Reshaping a nanobody against a helix-turn-helix protein

The starting design is a 124-residue nanobody that sits against a helix-turn-helix protein from Eubacteriales, using its framework as well as its three CDR loops. All structures and effects described here come from computation, not from experiment.

The target sequence is: MLDYIVIGSRIRKFRQERGITQEDLAFQVNTSTAYISNIERGIKKPSLQKLAEIADVLHVTVNDFIYISPSTANPNFDRDLQYMISMCTPEKQRKITKNIAEIIKMFLSE

The starting nanobody is: QVQLQESGGGLVQAGESLRLSCAASGGTDSIKKMGWFRQAPGKEREFVASITVSDGKTYAMDFVKGRFTISRDNSKNTLYLQMNSLKPEDTAVYYCAASVYYYDGWFRYFKVYWGQGTQVTVSS

Structure prediction before any mutation:
């Protein structure tokens, strides 16, 4: 059973973290601002296709909206890092990944 | 930095047609999507129609489907909204919107730019 109040609150959280207005999100996924607001409030039950479109705009996955983890200290840390990296050009992503690998190697060697 | 200027609004009778234009300038190569919104008196601004720049795919909300047609002239960076069979309910300020990729030096994100609006009034 999907919990649309939880799904809606996660959509709002990811959207707000990215500085995207409800109006901007509605524009990106071809719907009304009212519909986005009602999804975020858990009033409307979006289709899987619409959830996938929203996830793509927010650079997350549908699973990030629907999965309920039994235990999390900071459930969004890895997702927030992935989002920051995804906002870079592919060239910069490669440079960042290379540098992170070198840093990790430094800490693993002893 | 993207600038949008709407034109073509005016006063018309129910059943008549209008064509709105939106000229885009400044950084237009980064525009990924353009569209029209409208705001009736006392109401929130609402999405009307959009067009994807890369493939020309269009979408229109059900309340205007079959009556309004969105199109774009790529060579002039101009967006159009052909509005047919106008109803008094279509009375609103119509806004042009453009969605762009934007880099702040580290991150790529979307930003939406808006025009000033053009008034469309449909009398019965």
């Amino acid at each position: 059973m999907l919990d649309y109040i939880v799904i809606g609150s996660r959509i709002r959280k990811f959207r707000q973290e990215r500085g995207i207005t409800q109006e901007d999100l509605a524009f990106q996924v071809n719907t009304s601002t009212a519909y986005i607001s009602n999804i975020e409030r858990g009033i409307k039950k979006p289709s899987l296709q619409k959830l996938a479109e929203i996830a793509d705009v927010l650079h997350v996955t549908v699973n990030d909206f629907i999965y309920i983890s039994p235990s999390t200290a900071n459930p969004n840390f890895d997702r927030d890092l992935q989002y920051m990296i995804s906002m870079c050009t592919p060239e910069k992503q490669r440079k960042i990944t290379k540098n992170i690998a070198e840093i990790i190697k430094m800490f693993l060697s002893e | 930095q993207v600038q949008l200027q709407e034109s073509g609004g005016g006063l018309v009778q129910a059943g008549e047609s209008l064509r709105l234009s939106c000229a885009a300038s400044g950084g237009t190569d980064s525009i990924k999507k353009m569209g029209w919104f409208r705001q009736a008196p006392g109401k929130e601004r609402e999405f009307v129609a959009s067009i994807t720049v890369s493939d020309g795919k269009t979408y229109a909300m059900d309340f205007v489907k079959g009556r309004f047609t969105i199109s774009r002239d790529n060579s002039k960076n101009t967006l159009y909204l052909q509005m047919n069979s106008l109803k008094p309910e279509d009375t609103a300020v119509y806004y042009c919107a453009a969605s762009v990729y934007y880099y702040d030096g580290w991150f790529r994100y979307f930003k939406v730019y808006w025009g000033q609006g053009t008034q469309v009034t449909v009398s019965s």

Numbering runs sequentially along each chain and follows no antibody scheme. The target's F27, on a helix, is surrounded by the binder's K33, F37, F47, A97, S99 and V112. The binder's R45 forms a salt bridge with target E23, while its K33 and S50 hydrogen-bond to target N30 in the adjoining loop. Farther along, CDR3 reaches the target's M84 and M87. Mutations are always in the binder, and each design is built on the running best, initially this one.

We begin with S50D+Y59I in CDR2, where the serine hydrogen-bonds to target N30 and the tyrosine packs against it. Predicted affinity stands far below that of the running best. No reliable pose emerges, perhaps because two partners of N30 change at once.

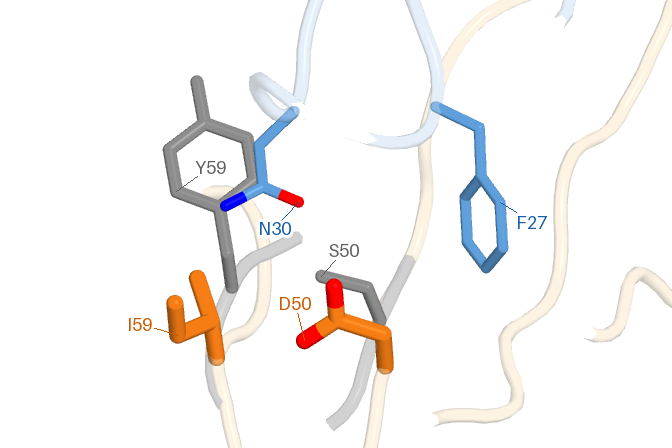
S50D+Y59I near target F27 and N30, with old side chains in gray, new ones in orange and target residues in blue. Here and below, any dashes link polar atoms that lie close in one sampled model; the description keeps to bonds found in a majority of the models.

S50L+Y103H+Y109L+V112K replaces that serine, two tyrosines that graze target M87, and a valine resting on target D24 and F27. If we introduce these, the model shows much looser binding. The complex cannot be placed with confidence. Losing a hydroxyl or putting a charge beside F27 could be costly, but the causes cannot be separated.

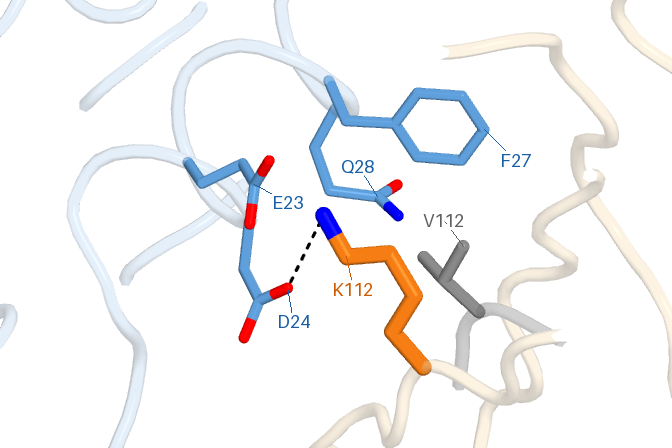
V112K with target E23, D24, F27 and Q28.

R108P changes a CDR3 arginine that packs on target M87 and shares a backbone hydrogen bond with it. The predicted consequence for complex formation is a gain, making this the running best. The proline lies against target H59 and Y83, and binder S50 picks up contact with F27. Proline restricts the backbone and has no amide hydrogen to donate, so it may settle the loop into a different, better-fitting position.

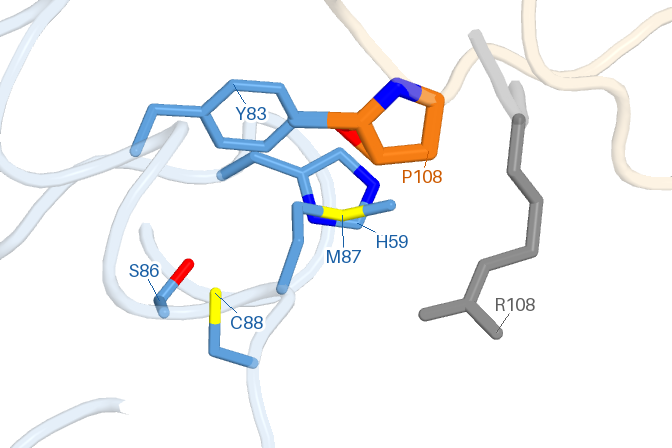
R108P with target H59, Y83, S86, M87 and C88.

S50T adds a methyl group to the serine, which now touches both F27 and N30 of the target. Computed affinity falls well short of the running best. Threonine keeps both contacts, yet binder F37 loses target E23 and binder F47 loses target F27. The site seems so tight that even a methyl disturbs the neighboring framework packing.

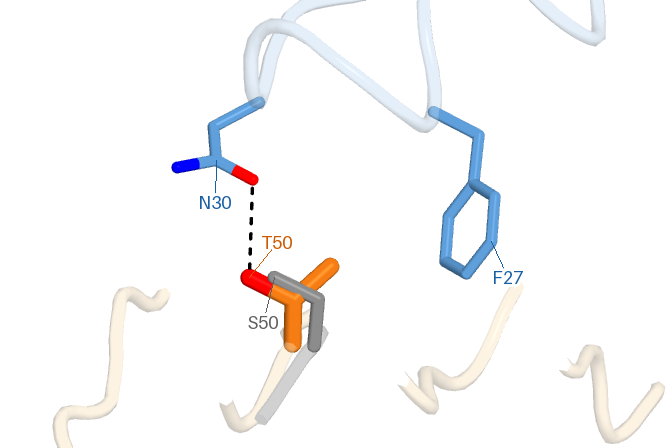
S50T with target F27 and N30.

V112L lengthens the valine that lies on target D24 and F27. With it, we see looser binding in the model. Leucine reaches the same residues, but binder A97 no longer packs on F27, suggesting that extra bulk pushes the surfaces apart.

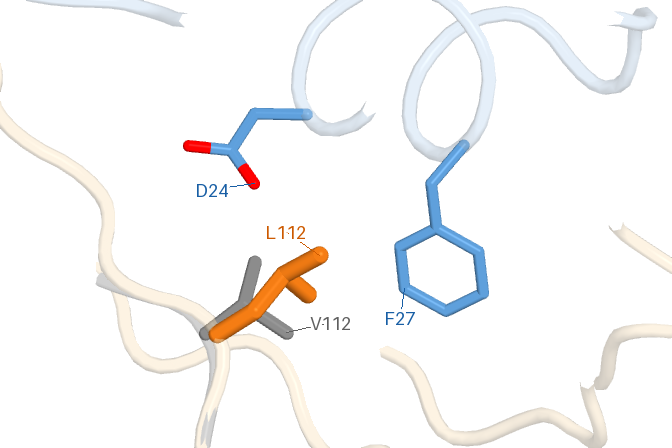
V112L with target D24 and F27, the old binder laid onto the new pose.

Y103F+F107W alters two CDR3 aromatics, the first touching target M87 and the second now resting on target D80 and Y83. The prediction is essentially no difference, so the running best stays. F103 finds no steady partner and W107 only brushes target R18. The original contacts apparently contribute little.

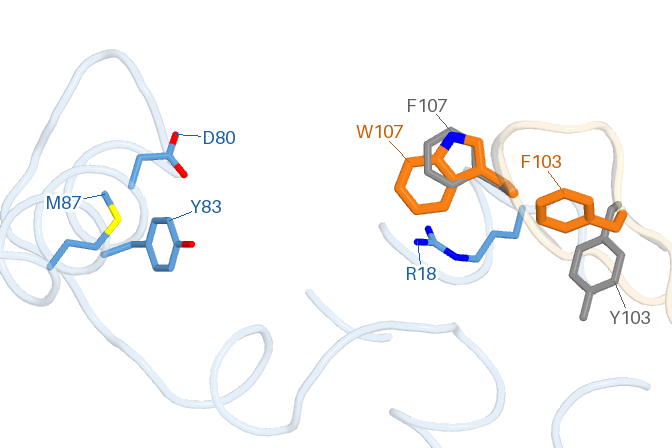
Y103F+F107W with target R18, D80, Y83 and M87.

S50Q puts a longer polar side chain in place of the serine beside target F27 and N30. Modelled affinity is far lower than that of the running best, with no dependable pose. Glutamine can form hydrogen bonds, but probably has no room to do so here.

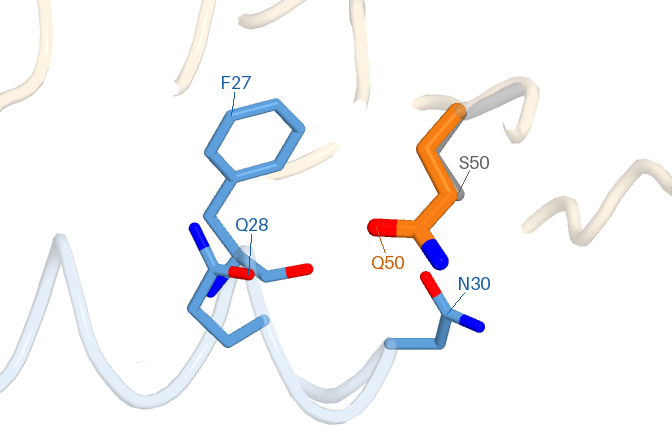
S50Q with target F27, Q28 and N30, the variant laid onto the earlier design's pose.

F107I swaps the ring on target D80 and Y83 for a branched aliphatic group. Binding is expected to hold steady, and the mutation is not kept. Isoleucine makes no lasting contact and binder S50 slips off F27, so the phenylalanine at 107 looks dispensable.

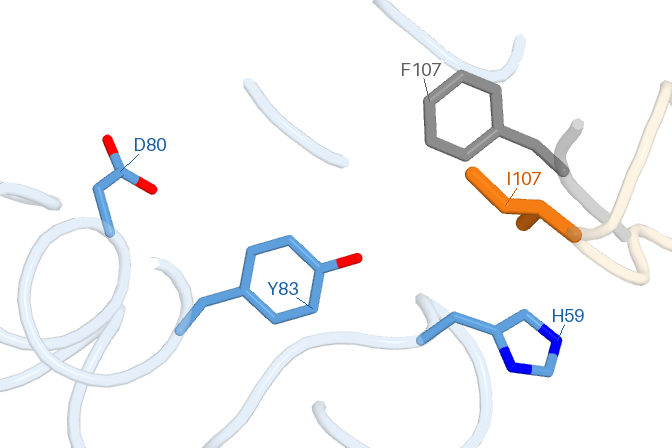
F107I with target H59, D80 and Y83.

A97Y+F107L+P108F+F110G changes four CDR3 residues. The alanine touches target F27, F107 touches D80 and Y83, the proline touches H59 and Y83, and F110 nestles among I20, D24, Q28 and V57. The computed consequence is a large loss, and the pose becomes uncertain. Crowding at 97 and an emptied pocket at 110 are both plausible causes, though neither is isolated.

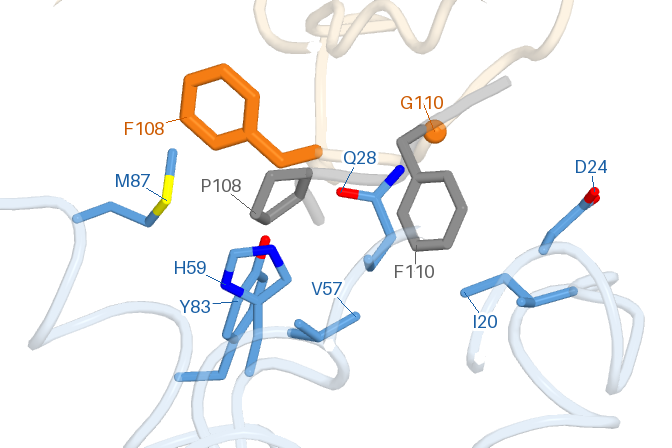
P108F and F110G with target I20, D24, Q28, V57, H59, Y83 and M87, the variant laid onto the earlier design's pose.

S50P+F110L replaces the serine at target F27 and N30 along with the ring in the target's I20 and V57 pocket. Predicted affinity lands far beneath the running best, with no trustworthy placement. Proline removes the hydroxyl and may distort the strand, while leucine may fill the pocket less well.

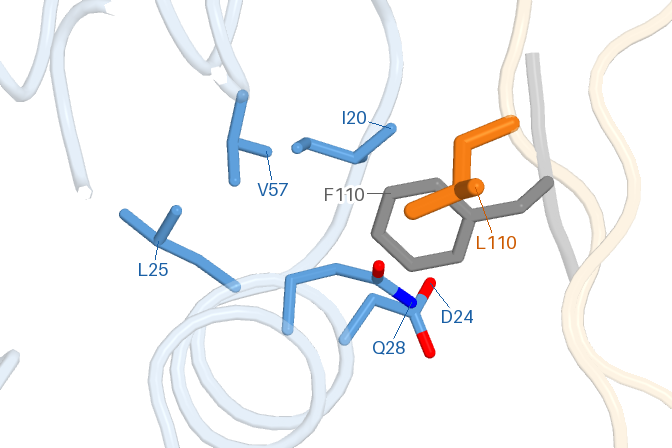
F110L with target I20, D24, L25, Q28 and V57.

S30G+K57S+F107R+Y109N changes three residues without steady target contacts, plus the phenylalanine on target D80 and Y83. If we introduce them, the model shows tighter binding, and all four carry forward. N109 hydrogen-bonds to the backbone of target R18 and packs against that residue. R107 also packs on R18 despite their like charges, while G30 and S57 stay out of contact. The new hold on R18 is a likely reason, but the credit belongs to the set.

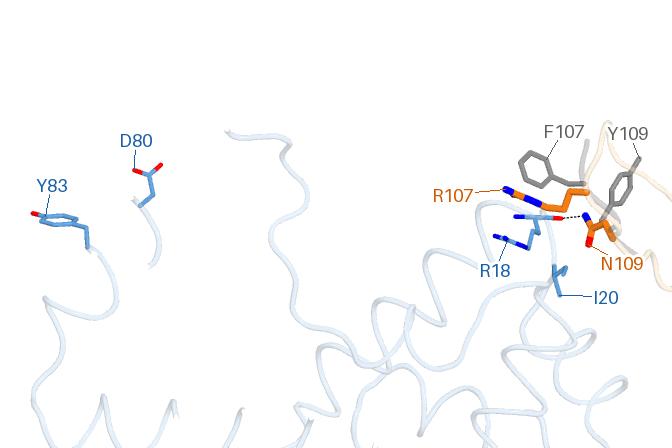
F107R and Y109N with target R18, I20, D80 and Y83.

Y101E+W106R removes a tyrosine that hydrogen-bonds to target Q28 and a tryptophan with no stable partner. The predicted result is a gain, and this becomes the running best. E101 makes no steady contact and R106 only skims target D80 and Y83, so their own contacts do not explain it. In this design binder R107 forms a salt bridge with D80, which may reflect a shift of the loop.

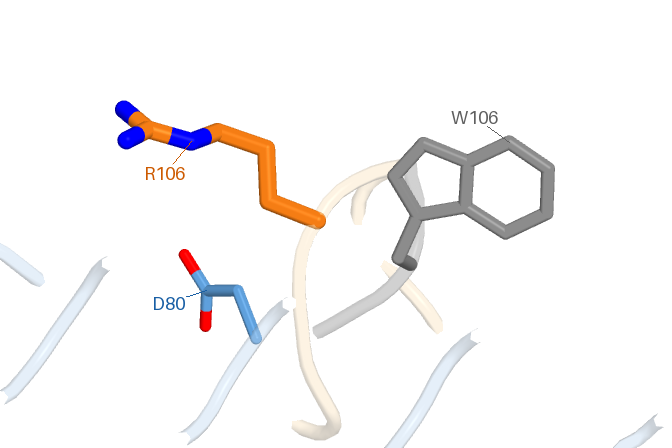
W106R with target D80, the old binder laid onto the new pose.

S50D, this time alone, replaces the serine that hydrogen-bonds to target N30. Computed affinity stands below that of the running best. Aspartate touches target F27 but loses the hydrogen bond, and binder R107 stops packing on D80. A larger, charged group probably fits poorly in this confined spot.

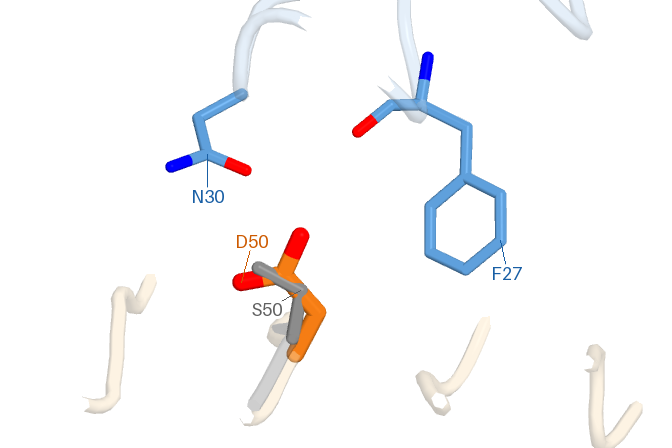
S50D with target F27 and N30.

S99N+R106Y changes a serine that packs on target F27 and hydrogen-bonds to Q28, and the arginine skimming D80 and Y83. We see weaker predicted binding. Yet N99 keeps the serine's contacts and adds packing on Q28, Y106 reaches target M84, and binder P108 gains a backbone hydrogen bond to R18. The contacts do not account for the loss, a reminder that more touching need not mean a better fit.

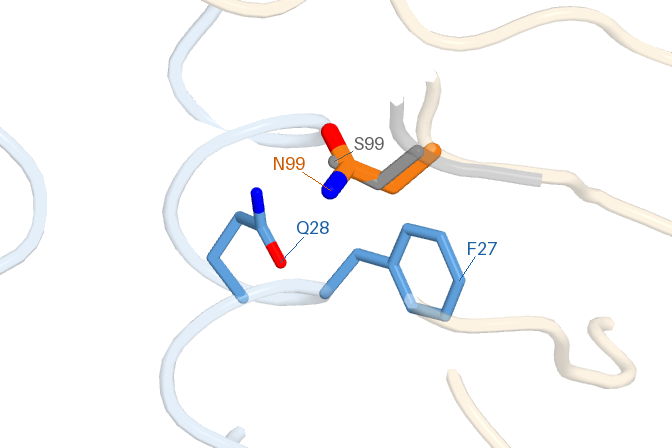
S99N with target F27 and Q28.

P108K replaces the proline on target H59 and Y83. The modelled consequence is no real change, and proline stays. Lysine packs on H59 and makes a backbone hydrogen bond with it, which may offset the lost packing on Y83 and that of binder R107 on D80.

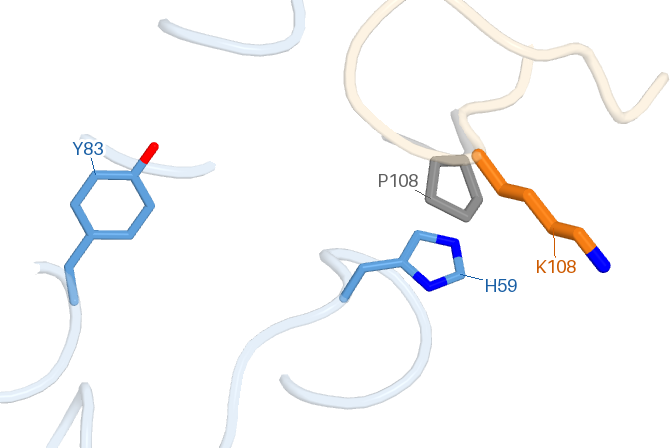
P108K with target H59 and Y83.

G30S+P108R restores two starting residues, replacing a glycine with no steady contact and the proline on target H59 and Y83. Expected affinity is level with the running best, which is retained. S30 remains out of contact and R108 packs on H59, while binder Y103 leaves Y83 and R107 loses its packing and salt bridge with D80. Proline's earlier advantage thus seems to depend on the surrounding loop, and the salt bridge appears optional.

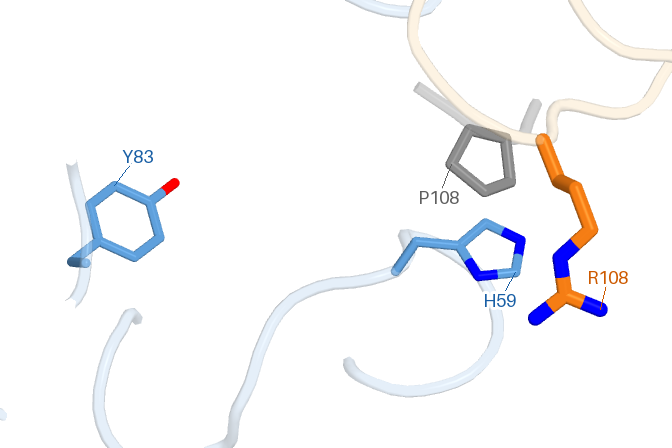
P108R with target H59 and Y83.

S50Y+S99T+Y103Q+F110G replaces the serines bonded to target N30 and Q28, the tyrosine on Y83 and M87, and the phenylalanine in the I20 and V57 pocket. The model shows far looser binding and settles on no clear pose. A bulky ring at 50 or a cavity at 110 could each be responsible.

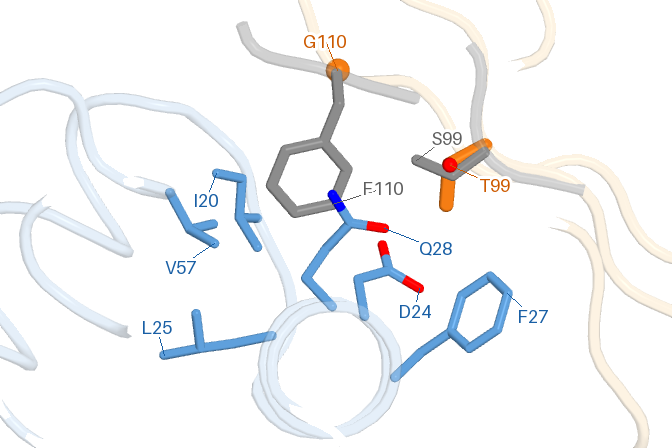
F110G and S99T with target I20, D24, L25, F27, Q28 and V57, the variant laid onto the earlier design's pose.

G35Y+S50V+R107H+P108W changes a glycine grazing target F27, the serine at N30, the arginine between R18 and D80, and the proline on H59 and Y83. The predicted consequence is a heavy loss, without a credible pose. Enlarging both 35 and 50 likely crowds F27, although the CDR3 mutations may contribute.

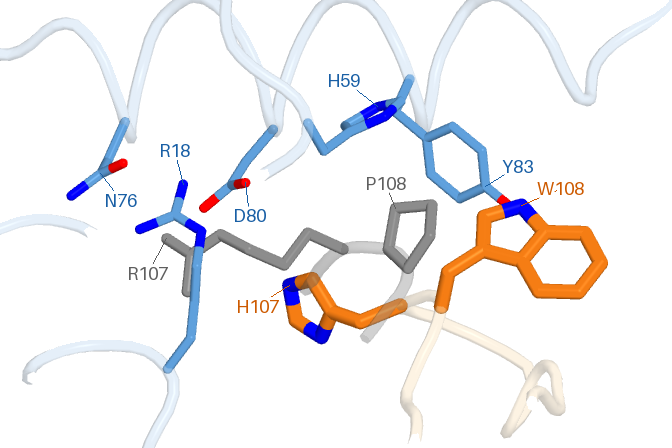
R107H and P108W with target R18, H59, N76, D80 and Y83, the variant laid onto the earlier design's pose.

S99E+Y103W alters the serine on target F27 and Q28 and the tyrosine on Y83 and M87. Computed affinity ends up far below the running best. E99 still touches F27 and bonds to Q28, but W103 has no steady contact, binder R107 lets go of D80, and binder P108 leaves Y83. Either larger side chain may have displaced the loop.

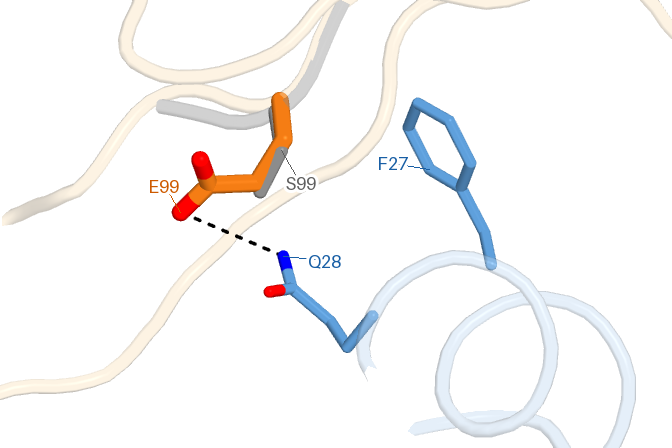
S99E with target F27 and Q28.

The best design overall carries S30G+K57S+Y101E+W106R+F107R+R108P+Y109N. It has a confidently modelled interface and is predicted to bind far better than the start.

Its sequence is: QVQLQESGGGLVQAGESLRLSCAASGGTDGIKKMGWFRQAPGKEREFVASITVSDGSTYAMDFVKGRFTISRDNSKNTLYLQMNSLKPEDTAVYYCAASVEYYDGRRPNFKVYWGQGTQVTVSS

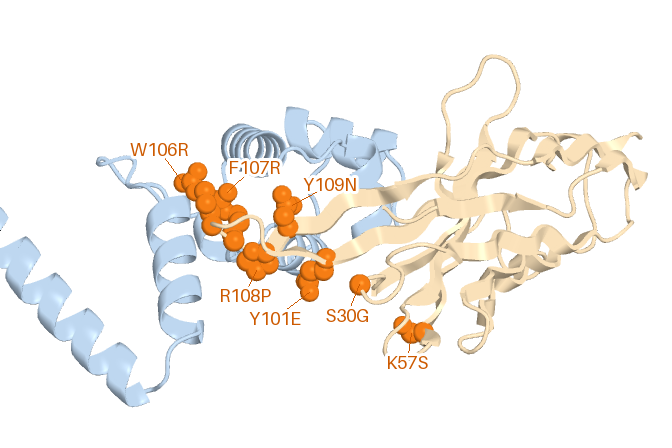
The whole final complex, with the target in pale blue, the binder in pale orange and side chains that differ from the start as orange spheres.

The predictions favor a binder that closely encloses the target's F27, with aromatic F37 and F47, small G35, A97 and S99, and valine in preference to leucine at 112. They retain K33 and S50 as hydrogen-bond partners for target N30, R45 opposite target E23, and F110 in the pocket by target I20 and V57, although F110 was only ever changed alongside other residues. Serine 50 looks especially demanding, since every design replacing it fared worse.

The room for predicted improvement lies in CDR3 positions 101 to 109. The favored combination has polar N109 at the backbone of target R18, R107 between R18 and D80, and P108 against H59 and Y83, with alternatives tolerated at 107 and 108. What the predictions advise against is added bulk or buried charge around the target's F27 and N30, even when the new side chain keeps the old contacts.